# Designing a nanobody against a NifU N-terminal domain protein

The target is an alphaproteobacterial NIF system FeS cluster assembly NifU N-terminal domain-containing protein.

Target sequence: MEQIYQDRILVFARAARDATPLENATHRASVSNPTCGDRVDISLIVEGDRIRAVSAAVRGCALCEAGAGLLMGSLDDMPLQTLDDMRADLTAWLGGEDKADINGDVAVFEPVRAIRNRHKCVTLAFEAGVKALSADGDAG

Starting nanobody, numbered sequentially along the chain: EVQLVESGGGLVQAGESLRLSCAASGSVPIVLYVGWYRQPPGKQREGVAAINVFRGEIYAESVKGRFAISKANAKNTVYLQMNSLRPEDTAVYYCKVGGVGGSYWGQGTQVTVSS

Predicted starting complex, target first:
Amino acid sequence: MEQIYQDRILVFARAARDATPLENATHRASVSNPTCGDRVDISLIVEGDRIRAVSAAVRGCALCEAGAGLLMGSLDDMPLQTLDDMRADLTAWLGGEDKADINGDVAVFEPVRAIRNRHKCVTLAFEAGVKALSADGDAG
Amino acid sequence: EVQLVESGGGLVQAGESLRLSCAASGSVPIVLYVGWYRQPPGKQREGVAAINVFRGEIYAESVKGRFAISKANAKNTVYLQMNSLRPEDTAVYYCKVGGVGGSYWGQGTQVTVSS
């Protein structure tokens, strides 16, 4: 196992693998990382200006699964803008910015910060979520 | 098992302030989100403020500029500073901790704001 697959990161990955599909999703999207072939299919339930639920299905490496697990565990009845804010904060933090409140369990992704070509693995699910919101009710 | 205990509620007059606390005890495997919800009389529970693992302080529009969420990691405690309280803020306030594998709710603390 590469050093970036610490036990705590794998807990996130298992959470994503255990996720169940959403009944009656209102928004969906798929994104791929062409460099490594990872793919995330995201489903959201959006009511009004809030995200009520999220589920992600991942085809890819454990780090991509861990990013999806992080997304799903971090969203809970939040305003629509929150998802893009989270994506931006995570991307900036991975890229080297200090974020005062990124400690505790997100800090388990610290080793990934030094591995630039792995940043996209962690953020892909968040990007899928933003894309789903931009599709504006293209429920499959 | 995780237990969440809210405190700091009470009866106050409009314009006054309160500070709610939520202390977590027990083994919390992975915490991704801490937040405050409220249930006004006769209404559904609604999100008020949250901190997710990315620093993001998130507020409902009705409380922006008046409420401030914060946490003290060393004490496993989350705070909600509520300023310029209004009668519409009257509700039972609940602390929630969310993470991998589920979420946990406190029992709630009553906040009543009189005119």
């Amino acid at each position: 196992m590469e050093q970036i697959y610490q036990d705590r990161i794998l807990v996130f990955a298992r959470a994503a693998r255990d996720a169940t599909p959403l009944e009656n999703a209102t928004h969906r999207a798929s994104v791929s990382n062409p460099t490594c072939g990872d793919r995330v299919d995201i489903s959201l339930i959006v009511e009004g200006d809030r995200i009520r639920a999220v589920s992600a299905a991942v085809r890819g490496c454990a780090l991509c699964e861990a990013g999806a697990g992080l997304l799903m565990g971090s969203l809970d009845d939040m305003p629509l803008q929150t998802l893009d804010d989270m994506r931006a904060d995570l991307t900036a933090w991975l890229g080297g910015e200090d974020k005062a409140d990124i400690n505790g369990d997100v800090a388990v992704f610290e080793p990934v910060r030094a591995i630039r070509n792995r940043h996209k693995c962690v953020t892909l699910a968040f990007e899928a979520g933003v894309k789903a919101l931009s599709a504006d009710g293209d429920a499959g | 098992e995780v237990q969440l205990v809210e405190s700091g509620g009470g009866l106050v007059q409009a314009g006054e302030s309160l500070r709610l606390s939520c202390a977590a005890s027990g083994s919390v495997p992975i915490v991704l989100y801490v937040g405050w919800y409220r249930q006004p009389p006769g209404k559904q529970r609604e999100g008020v403020a949250a901190i997710n693992v990315f620093r993001g302080e998130i507020y409902a529009e009705s409380v922006k500029g008046r409420f401030a969420i914060s946490k003290a990691n060393a004490k496993n405690t989350v705070y909600l500073q509520m300023n310029s309280l209004r009668p519409e803020d009257t509700a039972v306030y609940y602390c929630k901790v969310g993470g991998v594998g589920g979420s946990y709710w406190g029992q709630g603390t009553q906040v009543t704001v009189s005119s």

Every structure and binding outcome here comes from computation rather than experiment.

## Round 1: p.Pro29Met and p.Gly99Ile

Problem: The starting binder is the current lead. Its Pro29 in CDR1 has no steady contact, and its Gly99 in CDR3 grazes target Gly73. After p.Pro29Met and p.Gly99Ile, how well should it bind?

Solution: Probably less well than before. No reliable pose emerges. Losing proline's rigidity or crowding position 99 could be responsible.

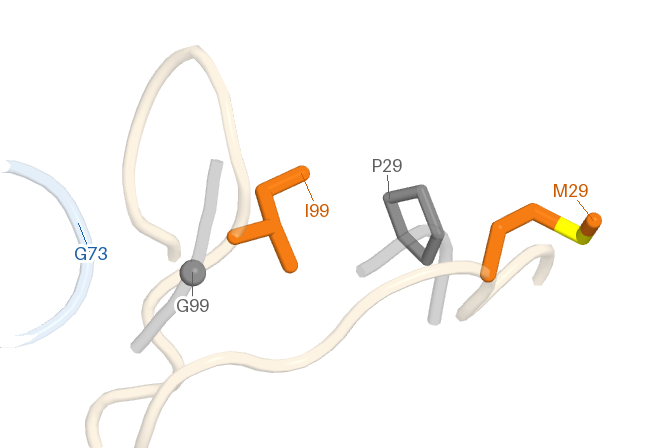
Mutations p.Pro29Met and p.Gly99Ile near target Gly73, with old side chains gray, new ones orange and target residues blue. In every panel, a dashed line is a polar contact in that particular model; the text goes by what most predictions agree on, which may be fewer bonds.

## Round 2: p.Leu32Val and p.Gly99Leu

Problem: Binder Leu32 in CDR1 rests against target Phe12, Leu70, Gly73 and Ser74, and Gly99 skims Gly73. Do p.Leu32Val and p.Gly99Leu improve predicted binding?

Solution: No, the prediction is a regression, with an uncertain pose. Valine may fall short of this helical surface, or leucine may not fit at 99.

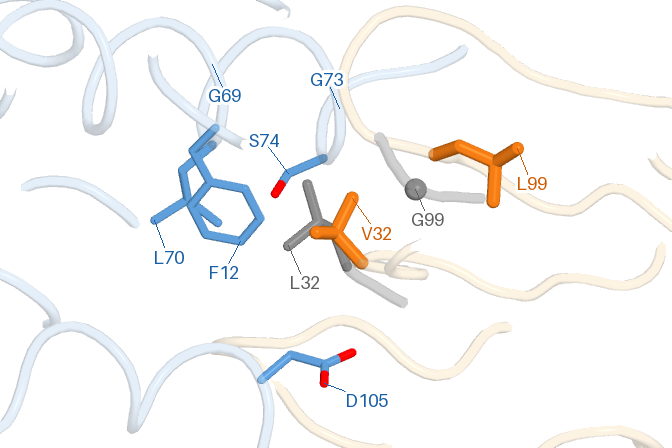
Mutations p.Leu32Val and p.Gly99Leu beside target Phe12, Leu70, Gly73 and Ser74.

## Round 3: p.Val100Phe

Problem: Binder Val100 in CDR3 lies on target Val11 and Phe12. Should we expect p.Val100Phe to leave binding intact?

Solution: Expect a change for the worse. The model cannot place the binder with confidence, perhaps because the ring is too large for this hydrophobic spot.

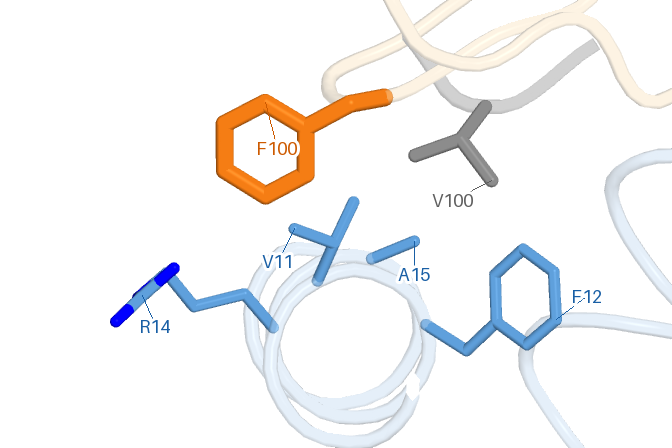
Mutation p.Val100Phe beside target Val11 and Phe12.

## Round 4: p.Phe54Leu

Problem: Binder Phe54 in CDR2 nestles among target Leu70, Met86, Leu90, Val106 and Phe126. Is p.Phe54Leu predicted to bind worse than the current lead?

Solution: No, it is predicted to be far better, and becomes the current lead. Leucine keeps the same partners, and framework Tyr37 gains packing against target Asp76. Contacts alone hardly explain so large a gain, but a smaller, flexible hydrophobe may fit this pocket more comfortably.

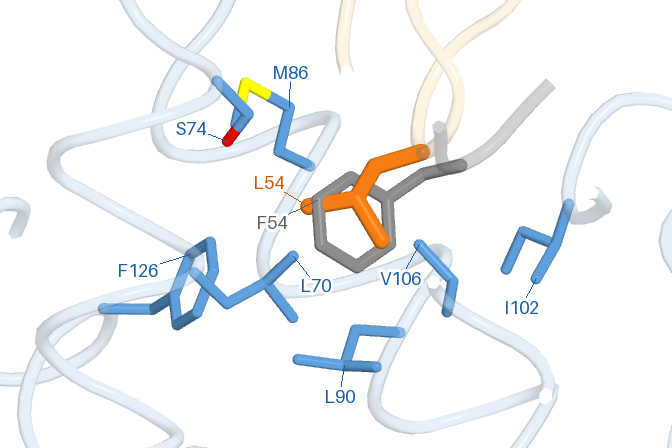
Mutation p.Phe54Leu among target Leu70, Met86, Leu90, Val106 and Phe126.

## Round 5: p.Arg55Gly

Problem: Binder Arg55 in CDR2 forms salt bridges with target Asp85 and Asp89. How does p.Arg55Gly alter the modelled interaction?

Solution: The modelled interaction is greatly diminished. Glycine only brushes target Asp101, and binder Tyr33 and Tyr37 lose, respectively, packing and a hydrogen bond at target Asp76. New packing on target Met78, Met86 and Asp89 does not compensate. The likely cost is leaving Asp85 and Asp89 without a positive partner.

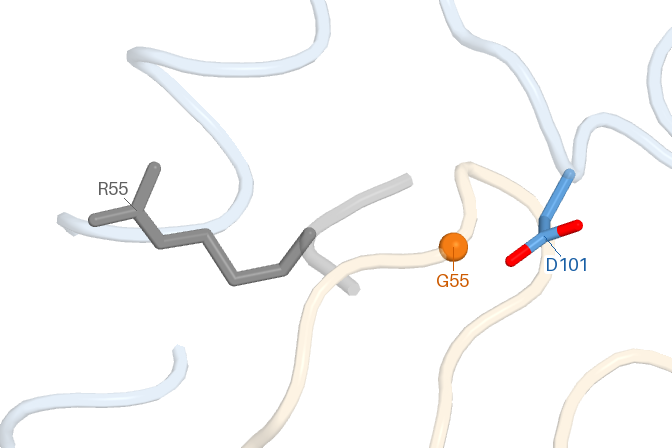
Mutation p.Arg55Gly near target Asp101, with the old binder laid onto the new pose.

## Round 6: p.Leu32Val, p.Gly56Leu and p.Gly99Met

Problem: Binder Leu32 covers target Phe12, Leu70, Gly73 and Ser74. Gly56 in CDR2 grazes target Asp101, and Gly99 grazes Gly73. Are p.Leu32Val, p.Gly56Leu and p.Gly99Met together a gain or a loss?

Solution: Seemingly a large loss in predicted binding, with no dependable pose. Blame cannot be divided, though larger hydrophobes at 99 keep appearing in losing combinations.

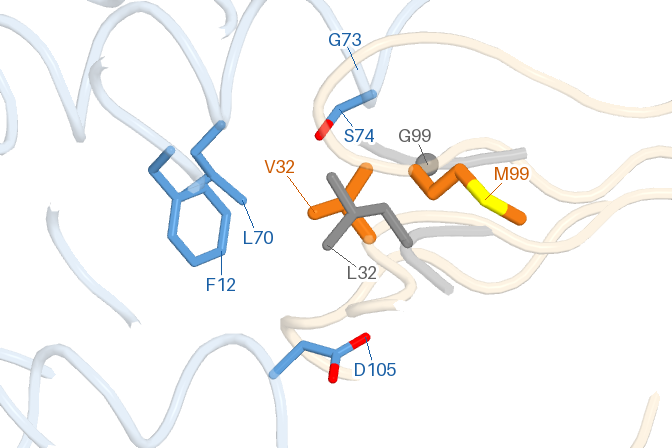
Mutations p.Leu32Val and p.Gly99Met beside target Phe12, Leu70, Gly73 and Ser74.

## Round 7: p.Ile30Leu and p.Leu54Gly

Problem: Binder Ile30 in CDR1 touches target Val11, Phe12 and Asp105, while Leu54 occupies the hydrophobic pocket. After p.Ile30Leu and p.Leu54Gly, how well should the binder bind?

Solution: Probably far less well, and its pose is unresolved. Glycine would leave the pocket empty, a plausible cause, although the change at 30 may contribute.

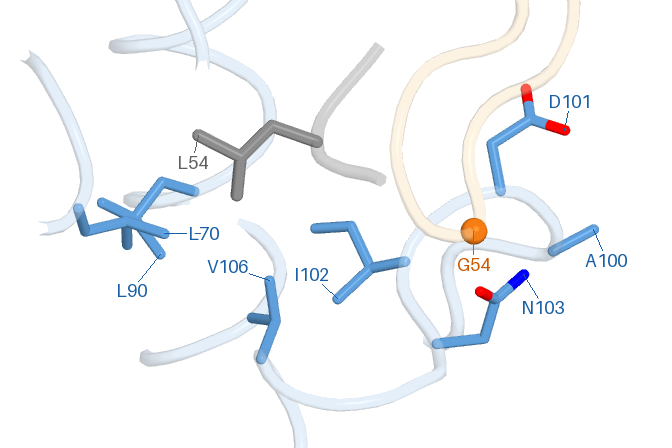
Mutation p.Leu54Gly near target Leu70, Leu90 and Val106, with the variant laid onto the earlier design's pose.

## Round 8: p.Leu32Gln and p.Gly56Thr

Problem: Binder Leu32 meets target Phe12, Leu70, Gly73 and Ser74, and Gly56 skims Asp101. Do p.Leu32Gln and p.Gly56Thr improve predicted binding?

Solution: No, a large regression is predicted. Gln32 keeps Phe12 and Gly73 and hydrogen-bonds to the target's Leu70 backbone, while Thr56 hydrogen-bonds to target Asp89. However, binder Tyr33 and Tyr37 let go of target Asp76. The new bonds may not repay that loss and the burial of a polar amide.

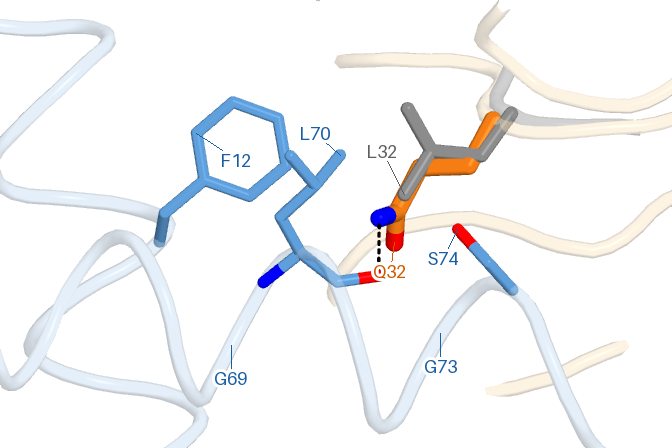
Mutation p.Leu32Gln beside target Phe12, Leu70, Gly73 and Ser74.

## Round 9: p.Val31Lys and p.Leu32Ser

Problem: In CDR1, Val31 makes a backbone hydrogen bond to target Asp105, and Leu32 lies against target Phe12 and Leu70. Should we expect p.Val31Lys and p.Leu32Ser to leave binding intact?

Solution: Expect it to be much worse, with no trustworthy pose. Lysine could in principle keep a backbone bond, so the lost hydrophobic bulk at 32 is the likelier suspect.

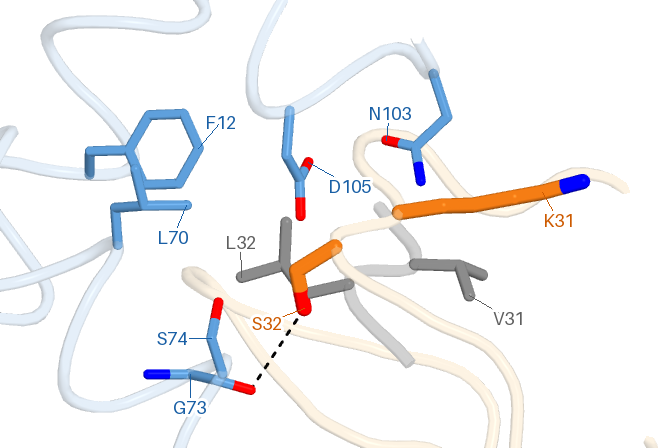
Mutations p.Val31Lys and p.Leu32Ser near target Phe12, Leu70 and Asp105.

## Round 10: p.Val53Ile

Problem: Binder Val53 in CDR2 touches target Val106. Is p.Val53Ile predicted to bind worse than the current lead?

Solution: No, the predictions are comparable, and the lead stays. Isoleucine also reaches target Asp105, while binder Ile30 trades target Val11 for Arg8. The extra carbon seems tolerated without adding much.

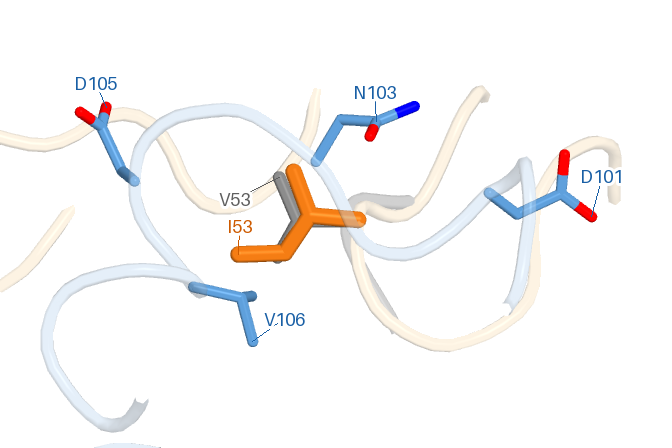
Mutation p.Val53Ile beside target Asp105 and Val106.

## Round 11: p.Gly56Arg

Problem: Binder Gly56 makes only glancing contact with target Asp101. How does p.Gly56Arg alter the modelled interaction?

Solution: The modelled interaction is enhanced, and this becomes the current lead. Arg56 forms salt bridges with target Asp85 and Asp89. Binder Tyr33 and Ala50 gain target Met78, while some contacts with Ser74 and Asp76 disappear. A long, positive side chain here appears well placed for the acidic pair.

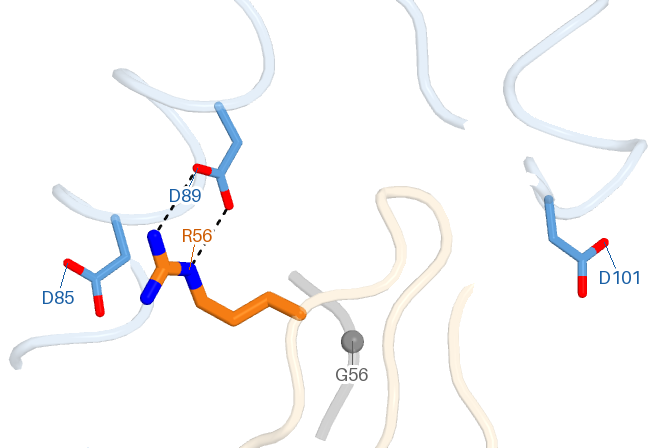
Mutation p.Gly56Arg with target Asp85, Asp89 and Asp101.

## Round 12: p.Arg56Ser

Problem: Binder Arg56 pairs with target Asp85 and Asp89. Is p.Arg56Ser a gain or a loss?

Solution: Seemingly a large loss in predicted binding. Serine hydrogen-bonds to Asp89, and binder Tyr37 bonds to the target's Asp76 backbone, but the salt bridges vanish. A short, neutral hydroxyl apparently cannot replace arginine's charge and reach.

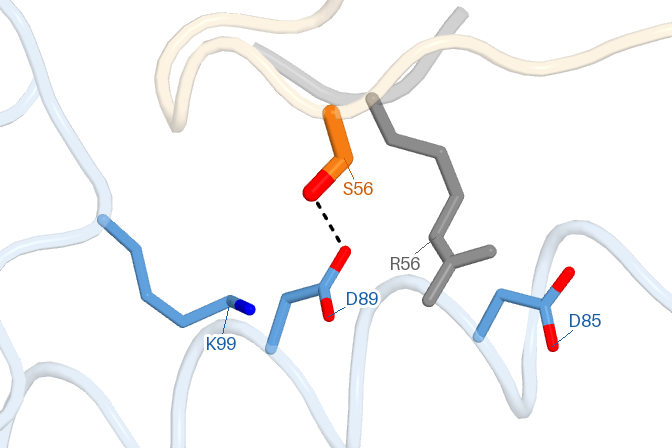
Mutation p.Arg56Ser near target Asp85 and Asp89.

## Round 13: p.Leu32Tyr and p.Val53Tyr

Problem: Binder Leu32 now touches target Phe12, Leu70 and Gly73, and Val53 touches Val106. After p.Leu32Tyr and p.Val53Tyr, how well should the binder bind?

Solution: Probably less well. Tyr32 keeps the same partners and Tyr53 adds target Leu70 and Met86, but binder Leu54 loses Met86 and Ala50 loses Met78. The rings may be displacing useful packing.

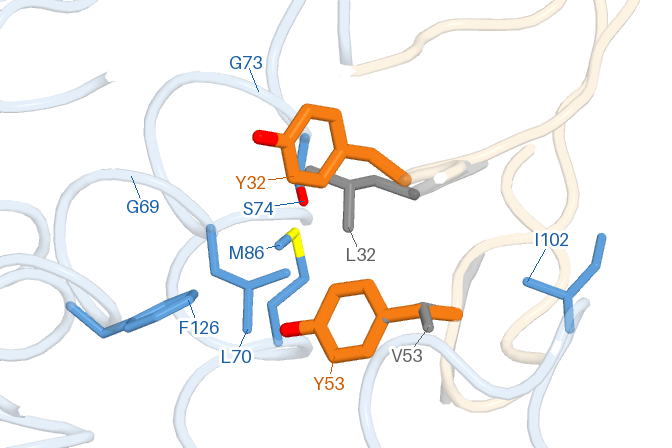
Mutations p.Leu32Tyr and p.Val53Tyr near target Leu70, Gly73 and Met86.

## Round 14: p.Tyr33Pro and p.Leu54Gln

Problem: Binder Tyr33 in CDR1 leans on target Ser74 and Met78, while Leu54 now contacts Met86, Asp89, Leu90, Trp93 and Val106. Do p.Tyr33Pro and p.Leu54Gln improve predicted binding?

Solution: No, the prediction is a severe regression without a settled pose. Proline may distort the backbone, and glutamine brings a polar group into a largely oily pocket. Either could suffice.

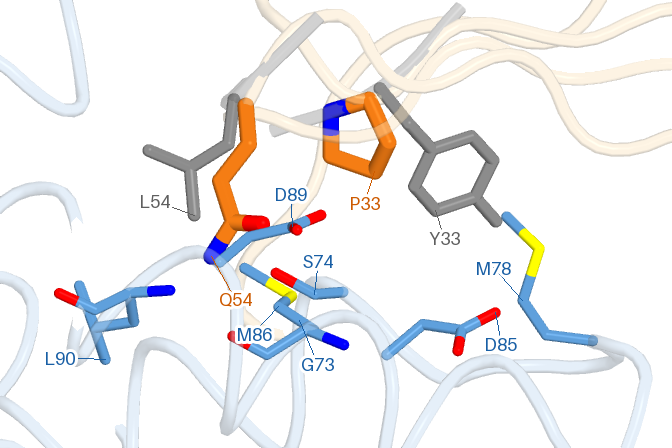
Mutations p.Tyr33Pro and p.Leu54Gln near target Met78, Met86 and Leu90, with the variant laid onto the earlier design's pose.

## Round 15: p.Tyr33Gly and p.Val53Arg

Problem: Binder Tyr33 covers target Ser74 and Met78, and Val53 meets Val106. Should we expect p.Tyr33Gly and p.Val53Arg to leave binding intact?

Solution: Expect a large change for the worse, with the binder's placement uncertain. Removing the ring and putting a charge beside hydrophobic Val106 are both plausible causes.

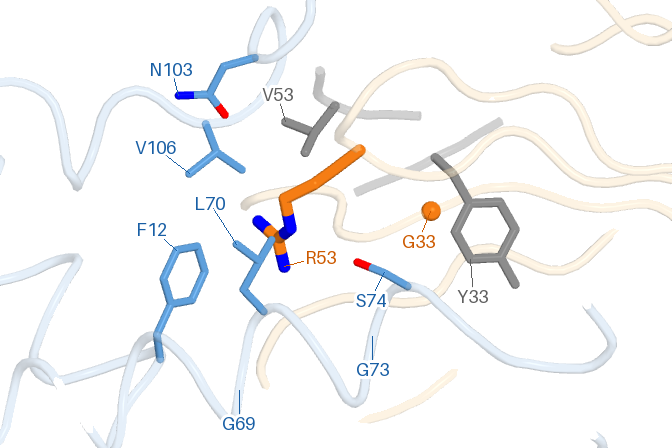
Mutations p.Tyr33Gly and p.Val53Arg near target Leu70, Ser74 and Val106.

## Round 16: p.Val53Ile and p.Gly98Lys

Problem: Binder Val53 touches target Val106, and Gly98 in CDR3 grazes Gly73. Is the variant with p.Val53Ile and p.Gly98Lys predicted to bind worse than the current lead?

Solution: No, it is predicted to be better and takes the lead. Ile53 contacts target Leu70, Asp105 and Val106. Lys98 hydrogen-bonds to the target's Gly73 backbone and forms a salt bridge with Asp76. Isoleucine alone was neutral earlier, which points toward lysine, but that comparison used a different lead.

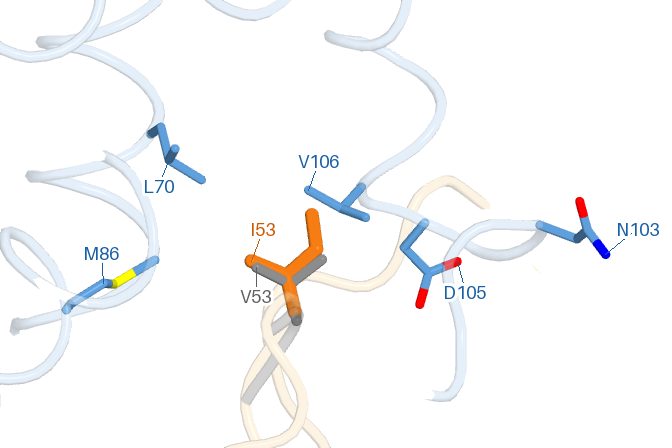
Mutation p.Val53Ile beside target Leu70, Asp105 and Val106.

## Round 17: p.Arg55Gly, p.Gly101Thr and p.Gly102Glu

Problem: Binder Arg55 now forms a salt bridge with target Asp101, while Gly101 and Gly102 in CDR3 have no steady partners. Are p.Arg55Gly, p.Gly101Thr and p.Gly102Glu together a gain or a loss?

Solution: Seemingly a gain in predicted binding, and all are kept. Gly55 skims target Ala100 and Asp101, Thr101 grazes target Ala15, and Glu102 has no steady contact. Binder Lys98 loses its salt bridge. These contacts do not explain the gain. Unlike in round 5, though, Arg56 now serves Asp85 and Asp89, which probably makes Arg55 dispensable.

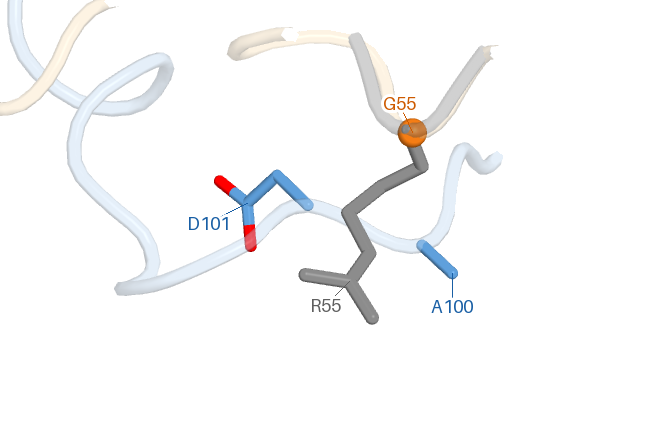
Mutation p.Arg55Gly near target Ala100 and Asp101.

## The resulting design

The best design overall comes from round 17. It carries p.Val53Ile, p.Phe54Leu, p.Arg55Gly, p.Gly56Arg, p.Gly98Lys, p.Gly101Thr and p.Gly102Glu, and is predicted to bind far better than the start, with a confidently modelled interface.

Final sequence: EVQLVESGGGLVQAGESLRLSCAASGSVPIVLYVGWYRQPPGKQREGVAAINILGREIYAESVKGRFAISKANAKNTVYLQMNSLRPEDTAVYYCKVKGVTESYWGQGTQVTVSS

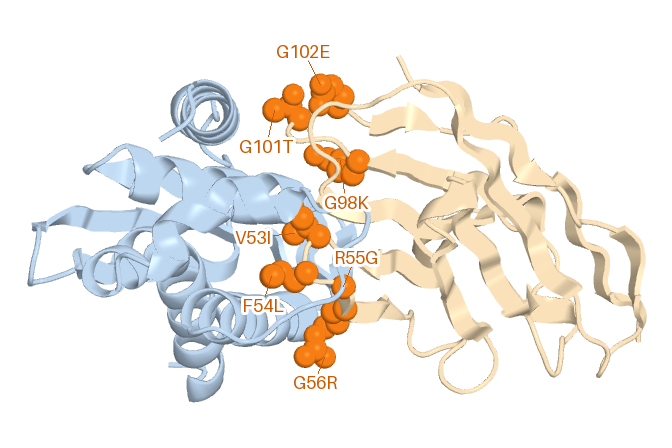
The final complex, with the target pale blue, the binder pale orange and side chains that differ from the start as orange spheres.

## What this target wants

The predictions favor medium-sized aliphatic side chains on the target's hydrophobic surface. Leucine at binder position 54 suits the pocket around target Met86, Leu90, Trp93 and Val106, and valine or isoleucine suits 53. Binder Ile30, Leu32 and Val100 cover target Phe12, while Tyr33 lies on Met78.

They also favor positive charge facing the target's acids. An arginine should reach Asp85 and Asp89, preferably from binder position 56. Binder Lys96 pairs with target Asp76, and Lys98 bonds to the Gly73 backbone. The backbone of binder Val31 holds target Asp105.

The predictions argue against phenylalanine at 54 or 100, and against leaving the acidic pair without an arginine. Replacing Leu32 or Tyr33, enlarging Gly99, and putting glycine or glutamine at 54 also look risky, though those mutations appear only in combinations.